User: What chemical problem does this site on the DUF306 domain-containing protein from Neoroseomonas pose for a nanobody?

Advisor: Its strands and loops mix charged side chains with aromatics, methionines and exposed backbone, so a binder must cover greasy patches without stranding polar groups. The structures and outcomes here are computed, and experiments might show different effects on binding.

User: These are the sequences, with the nanobody numbered sequentially.

Target: MPLSRRSAMLACLALTAAPAAFAQAPSNLSGHWRTDAIGAARLPATPHPDITFGAEGRAYGSSGCSRFMGGFTLDGAALRFDPIAGTRMACEPPAMEVEQRFLDALAAVRGWRLEGPALLLTDGTGATVLRLLRAEAG

Starting nanobody: QVQLVESGGGLVQSGDSLRLSCTASGRTSSIFLMGWYRQAPGKRRELVADIFPEGHAKYADSVKGRFTISRDNTKDTVYLQMNSLKPEDTAVYYCNAADYILNVQYWGKGTQVTVSS

Modelled complex:
């Protein structure tokens, strides 16, 4: 039997307008968090990267040397970041190393959970790649 | 393309105040960060302060408590209130904006601030 060739139909993918409503992070995830650990590695006294889960699926904060922003998506306990945009700033070790490890960890995130006061961001195997504590306003 | 225009620089005496402003024009919808850098003669450009649209700000240690950054998102304008100015604050101050979609930064032409003793 010959392989059937499907004519390349010019399927005009219907331009679907995205729904106007954007998912908000749940209240126990939203807000401002300060990094306590990256994987198993201790952080120096400074910098401690921070992240805010904001409106419209946007996360932003300080990665160490630089300021960053990226989109994120949530599905229950599943969490994923889009590629991160950031400023480029000269800085010295240990801040440069902290920044690189923080950004690498964000790229690896596939899930989240709370454990006491800590937010744990986990990779695809369930291993913690970031441990954060809620940062107080003011 | 985004253009940044600064204003408010000048010559003042130690202890005086100045307020800088910077307005972004052009394709500004994807700007996620606006702020101020400064460069004194013979020195590297350094961050003074920046601010996210949500109002979350960061300051250089040397200006904390003296400078305040604020932002009017409806005008795409950022302000720097500089109080208790010191001679070491003398520099050209540059407005900066970062774009999330293009992952690029824009710079103003700068405004001179000179603080005499």
């Amino acid at each position: 039997m010959p392989l059937s060739r499907r004519s390349a139909m010019l399927a005009c993918l219907a331009l679907t307008a995205a729904p106007a409503a954007f998912a908000q992070a749940p209240s126990n995830l939203s807000g401002h968090w300060r990094t306590d650990a990256i994987g198993a590695a201790r952080l120096p006294a400074t910098p401690h990267p921070d992240i805010t889960f904001g409106a419209e699926g946007r996360a932003y904060g300080s990665s160490g040397c630089s300021r960053f922003m990226g989109g994120f998506t949530l599905d229950g306990a599943a969490l994923r970041f889009d590629p991160i945009a950031g400023t480029r700033m000269a800085c010295e070790p240990p801040a440069m190393e902290v920044e690189q490890r923080f950004l690498d960890a964000l790229a690896a995130v596939r899930g989240w959970r709370l454990e006491g006061p800590a937010l744990l961001l986990t990779d695809g195997t369930g291993a913690t790649v970031l441990r954060l504590l809620r940062a107080e306003a003011g | 393309q985004v253009q940044l225009v600064e204003s408010g620089g000048g010559l003042v005496q130690s202890g005086d105040s100045l307020r800088l402003s910077c307005t972004a024009s052009g394709r500004t919808s994807s700007i996620f960060l606006m702020g101020w850098y400064r460069q004194a003669p013979g020195k590297r450009r350094e961050l003074v302060a920046d601010i996210f649209p949500e109002g979350h700000a960061k300051y250089a240690d040397s200006v904390k408590g003296r400078f305040t950054i604020s932002r009017d998102n409806t005008k795409d304008t950022v302000y720097l209130q500089m109080n208790s100015l010191k001679p070491e604050d003398t520099a050209v101050y540059y407005c900066n904006a970062a774009d999330y979609i293009l992952n690029v930064q824009y710079w103003g032409k700068g405004t001179q601030v000179t603080v005499s003793s």

What happens with D50P and K58I in CDR2?

Advisor: This variant is predicted to destabilize the complex severely. Binder Asp50 originally forms a salt bridge with target Arg67, which binder Lys58 also touches. No reliable pose emerges afterward. Proline removes the charge and may distort the strand, though either swap could contribute.

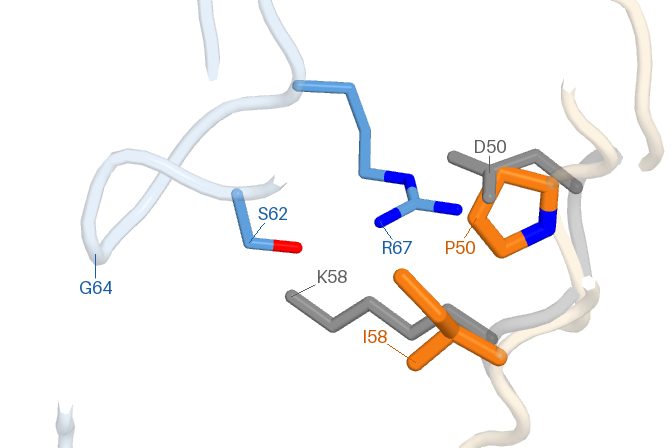
K58I and D50P are overlaid on the earlier pose near target Ser62 and Arg67, with old side chains gray, new ones orange and target residues blue. Dashes in these pictures mark polar contacts in a single prediction; some don't hold up in repeat predictions, and the text doesn't count them.

User: And E54Q with K58Y, also in CDR2?

Advisor: The calculation finds essentially no change, so the starting design stays. Gln54 rests on target Tyr60 as glutamate did. Tyr58 reaches beyond Arg67, hydrogen bonding to the target's Asp50 and Ser62 backbone. Losses elsewhere, including binder Asn103's bond to target Gly86, may offset that.

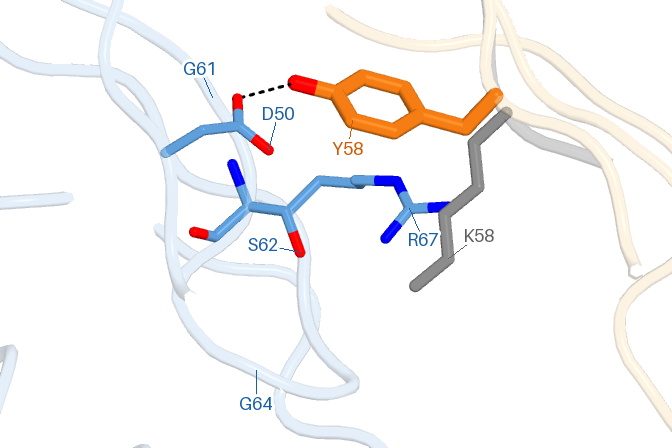
K58Y is shown with target Asp50, Gly61, Ser62 and Arg67.

User: What about Y100F in CDR3?

Advisor: It is predicted to improve binding and becomes the best design so far. Tyr100 touched only target Met69, whereas Phe100 nestles among Arg67, Phe68, Met69, Ala85, Gly86 and Thr87. Shedding the hydroxyl probably lets the ring settle where a polar tip is costly to bury. The pose shifts, moving binder Phe32 onto target Arg58 and Tyr60, while binder Glu54 gains a hydrogen bond to the target's Ala55 backbone.

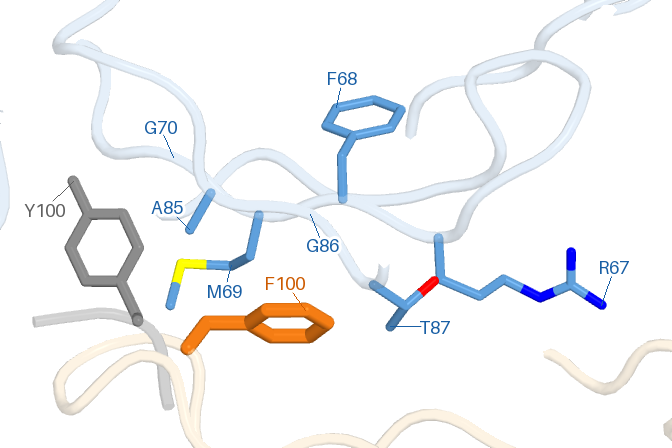
Y100F is shown with target Arg67 through Gly70 and Ala85 through Thr87.

User: Building on that, H56K in CDR2 with F100Y?

Advisor: The pair is strongly disfavored by the calculation. Lys56 keeps contact with target His32 but loses histidine's hydrogen bond to Thr52. Tyr100 leaves most of phenylalanine's niche and bonds to target Arg58 as the pose shifts. That fits a penalty for the hydroxyl, though lysine may add to it.

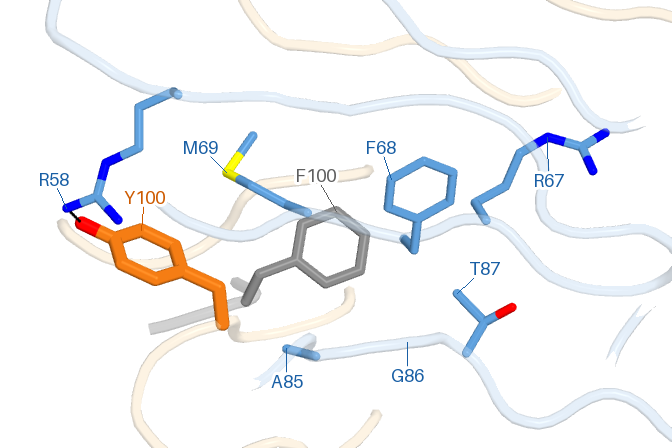
F100Y is shown with target Arg58, Met69 and Ala85.

User: K58W together with N103F in CDR3?

Advisor: These are expected to hurt badly, and no dependable pose results. In the best design so far, binder Lys58 forms a salt bridge with target Asp50, while Asn103 only grazes target Gly86. The bulky rings may not fit.

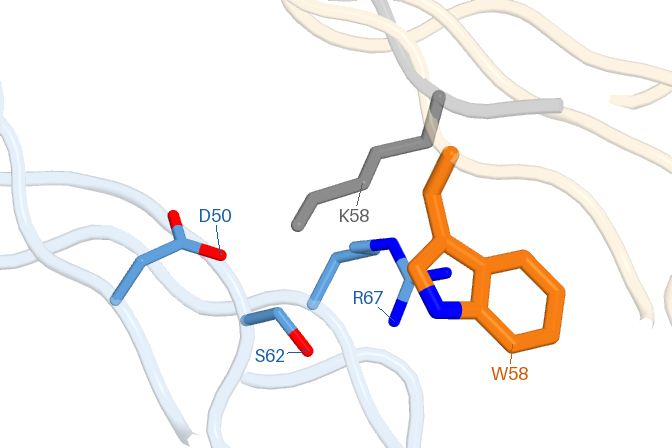
K58W is shown with target Asp50, Ser62 and Arg67.

User: How about F52R and Y59L in CDR2?

Advisor: They are predicted to impair binding greatly, leaving the pose uncertain. Binder Phe52 lay against target Tyr60, Gly61 and Arg67, while Tyr59 had no lasting contact. Replacing that ring with a positive charge beside Arg67 is a plausible cause.

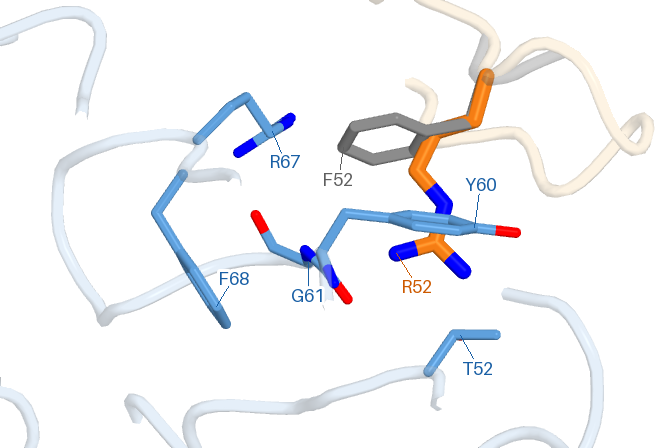
F52R is overlaid on the earlier pose near target Tyr60, Gly61 and Arg67.

User: Y59N with F100I?

Advisor: The calculation disfavors this variant. Binder position 59 stays off the target. Ile100 retains only target Met69 and Ala85, suggesting that a branched chain fills the niche less well than a flat ring.

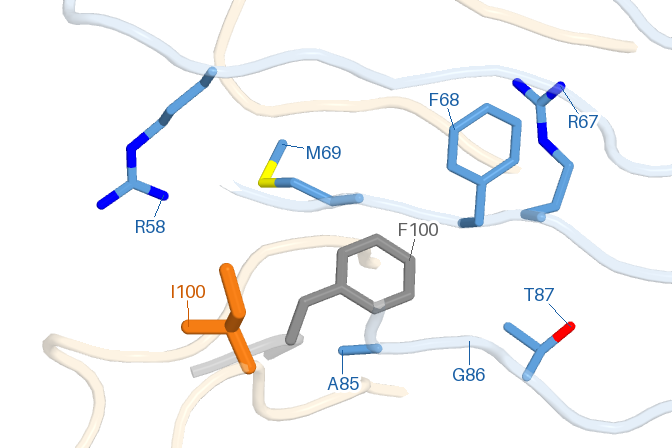
F100I is shown with target Arg67, Phe68, Met69 and Ala85.

User: F52E with I101V in CDR3?

Advisor: Together they are predicted to destabilize the complex markedly. Glu52 gains a salt bridge to target Arg67 and still touches Tyr60, but loses Gly61. Val101 skims target Met69 as isoleucine did. The new charge pair apparently cannot replace aromatic packing.

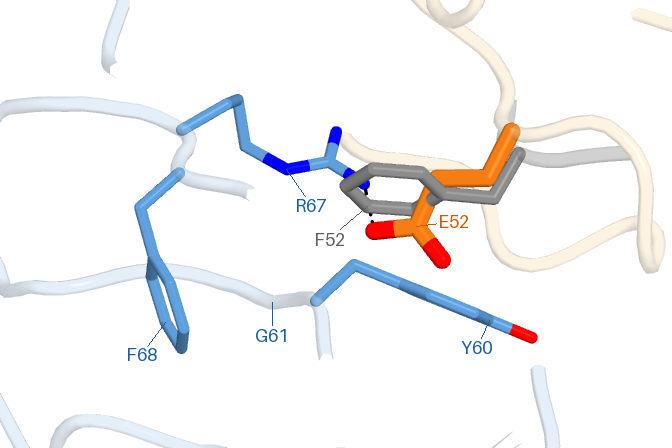
F52E is shown with target Tyr60, Gly61 and Arg67.

User: F100L and N103G?

Advisor: A large loss of binding is predicted. Leu100 keeps only target Met69, and Gly103 gives up a faint touch on Gly86. Binder Lys58 also loses its salt bridge. An underfilled niche and a more flexible loop could both matter.

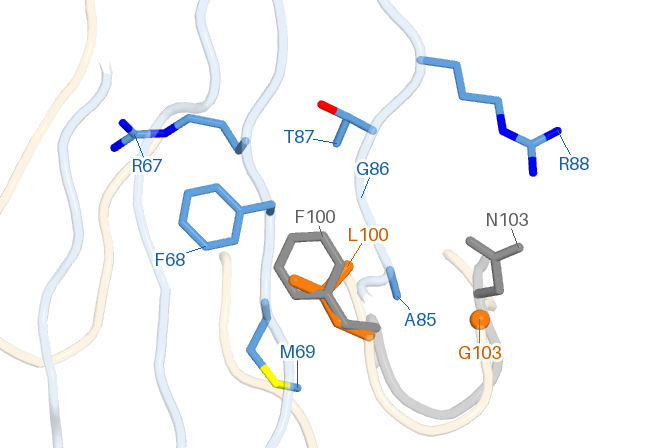
F100L and N103G are shown with target Met69 and Ala85 through Arg88.

User: What if F100L comes with H56I?

Advisor: That is expected to hurt considerably. Leu100 reaches only target Phe68 and Met69. Ile56 touches target His32 and Ala137 but cannot keep histidine's bond to Thr52. Leucine again seems a poor substitute for the ring.

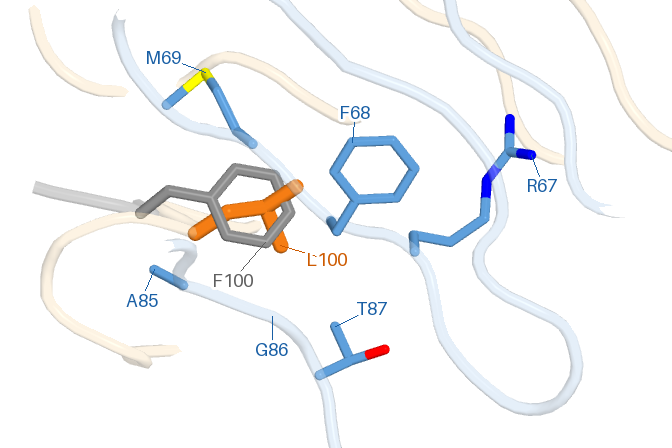
F100L is shown with target Arg67, Phe68 and Met69.

User: H56R with K58S?

Advisor: This pair is favored by the calculation and, with Phe100 retained, becomes the best design so far. Arg56 hydrogen bonds to target His32, whereas histidine bonded to Thr52. Ser58 surrenders the salt bridge to target Asp50 and merely brushes Arg67. These contacts do not readily explain the gain.

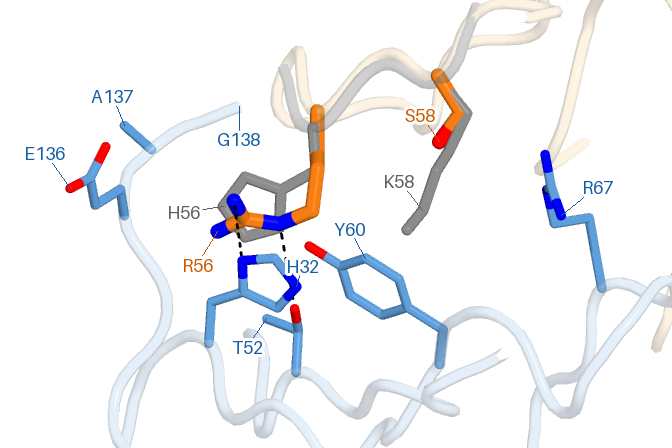
H56R and K58S are shown with target His32, Thr52 and Arg67.

User: From there, F52S and R56I?

Advisor: The variant is predicted to impair binding. Ser52 hydrogen bonds to target Tyr60 but loses the ring's contacts with Gly61 and Arg67. Ile56 leaves target His32 and only grazes Thr52 and Tyr60. Both positions lose packing, which may be the cost.

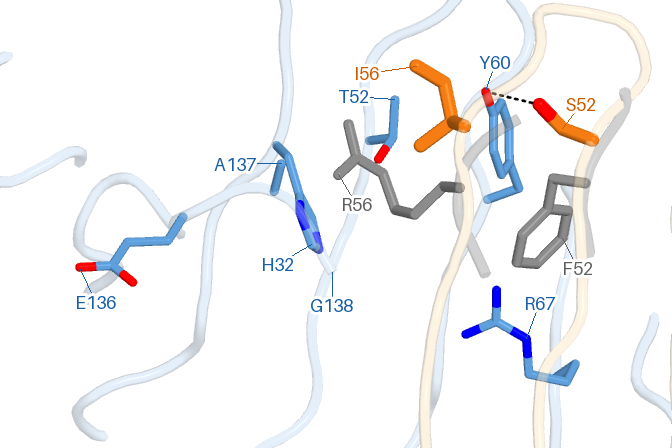
F52S and R56I are shown with target His32, Thr52, Tyr60 and Arg67.

User: E54A with Q105L in CDR3?

Advisor: The calculation disfavors them heavily. Ala54 loses glutamate's hydrogen bonds to target Tyr60 and the Ala55 backbone. Leu105 still touches target Thr87 but cannot bond to its backbone as glutamine did. A new bond from binder Asn103 to target Arg88 apparently falls short of compensating.

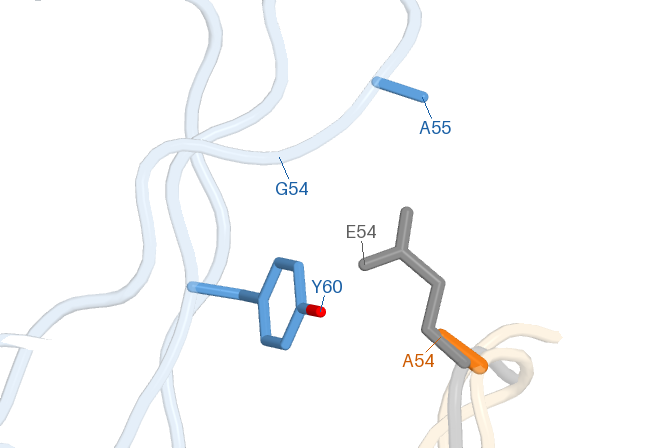
E54A is shown with target Gly54, Ala55 and Tyr60.

User: D50K and I101L?

Advisor: They are predicted to destabilize the complex sharply, with no trustworthy pose. Binder Ile101 had only glancing contact with target Arg58 and Met69. The likelier cause is Lys50, which replaces the salt bridge partner of target Arg67 with a like charge.

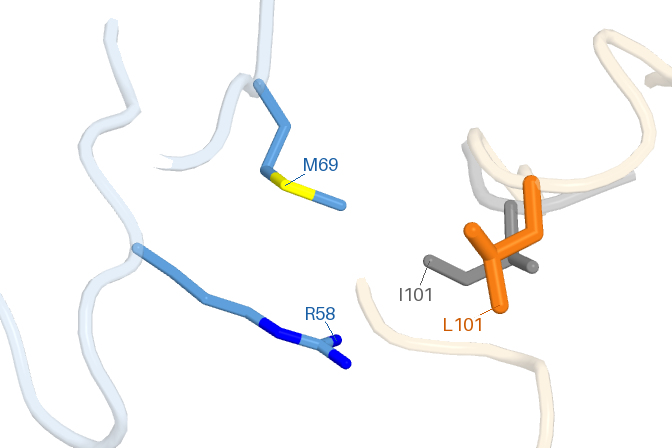
I101L is overlaid on the earlier pose near target Arg58 and Met69.

User: F52T with F100L?

Advisor: This is expected to hurt greatly, and no clear pose forms. The binder loses both the ring against target Tyr60 and the ring between Met69 and Ala85. The smaller replacements probably cover too little surface.

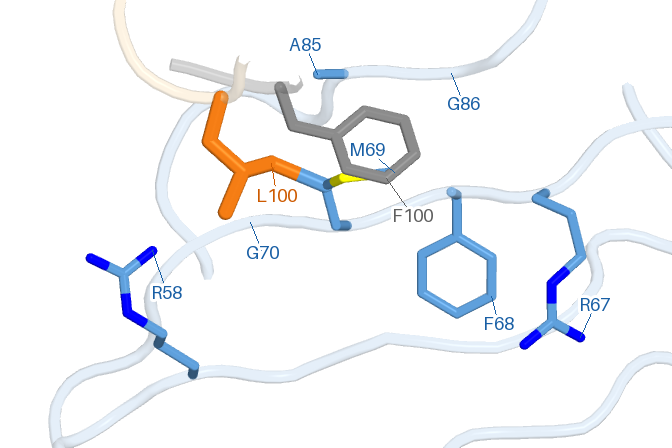
F100L is shown with target Arg67, Phe68, Met69 and Ala85.

User: R56I with S58Y?

Advisor: The pair is predicted to stabilize the complex and becomes the best design so far. Ile56 trades arginine's hydrogen bond for packing against target His32 and Tyr60. Where serine hardly reached Arg67, Tyr58 covers the target's Asp50, Gly61, Ser62 and Arg67, hydrogen bonding to Asp50 and the Ser62 backbone. Both residues appeared earlier without a gain, so their value probably depends on the accompanying residues.

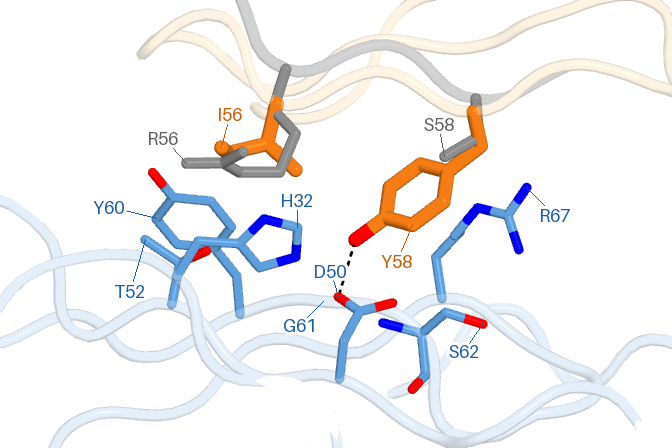
R56I and S58Y are shown with target His32, Asp50, Tyr60, Ser62 and Arg67.

User: D50S with Y58K?

Advisor: These are predicted to impair binding severely, and the pose becomes unreliable. Ser50 cannot form the salt bridge to target Arg67, and Lys58 gives up tyrosine's ring and hydroxyl. Earlier designs docked with Lys58, which points toward the loss of binder Asp50.

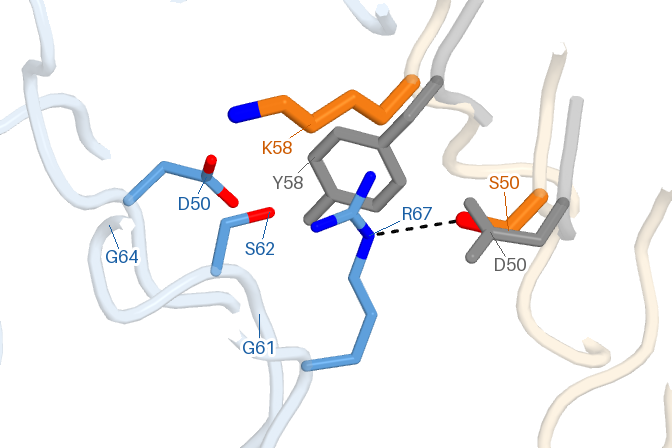
Y58K and D50S are shown with target Asp50, Ser62 and Arg67.

User: Which design is best overall?

Advisor: The one carrying H56I, K58Y and Y100F relative to the start. It is predicted to bind far better, with a confidently modelled interface.

Final nanobody: QVQLVESGGGLVQSGDSLRLSCTASGRTSSIFLMGWYRQAPGKRRELVADIFPEGIAYYADSVKGRFTISRDNTKDTVYLQMNSLKPEDTAVYYCNAADFILNVQYWGKGTQVTVSS

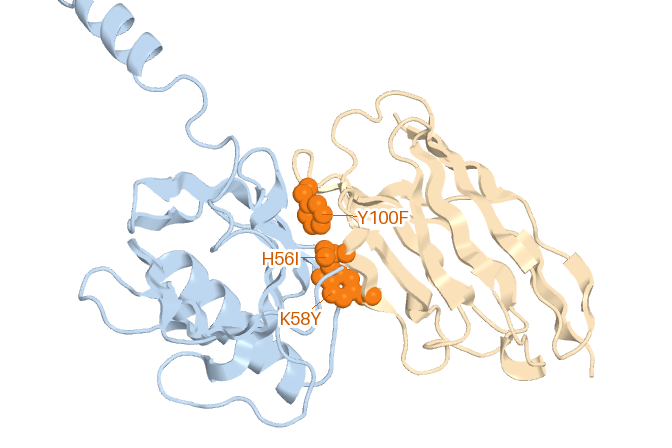
The final complex shows the target in pale blue, the binder in pale orange and side chains that differ from the start as orange spheres.

User: What does this target want from a binder?

Advisor: The predictions favor surrounding target Arg67 with an acid and aromatic rings: binder Asp50 for the salt bridge, Phe52 against target Tyr60, and Phe100 between target Met69 and Ala85. Binder Tyr58 adds a ring whose hydroxyl can find polar partners, and works alongside a hydrophobic Ile56. Binder Phe32 extends the packing, while Glu54 and Gln105 supply hydrogen bonds to target backbone.

The predictions argue against removing the acid at binder position 50, putting small or charged residues at 52, using tyrosine or aliphatic chains at 100, and making 54 and 105 both nonpolar. Only Y100F is tested alone, so the other preferences are inferred from paired swaps.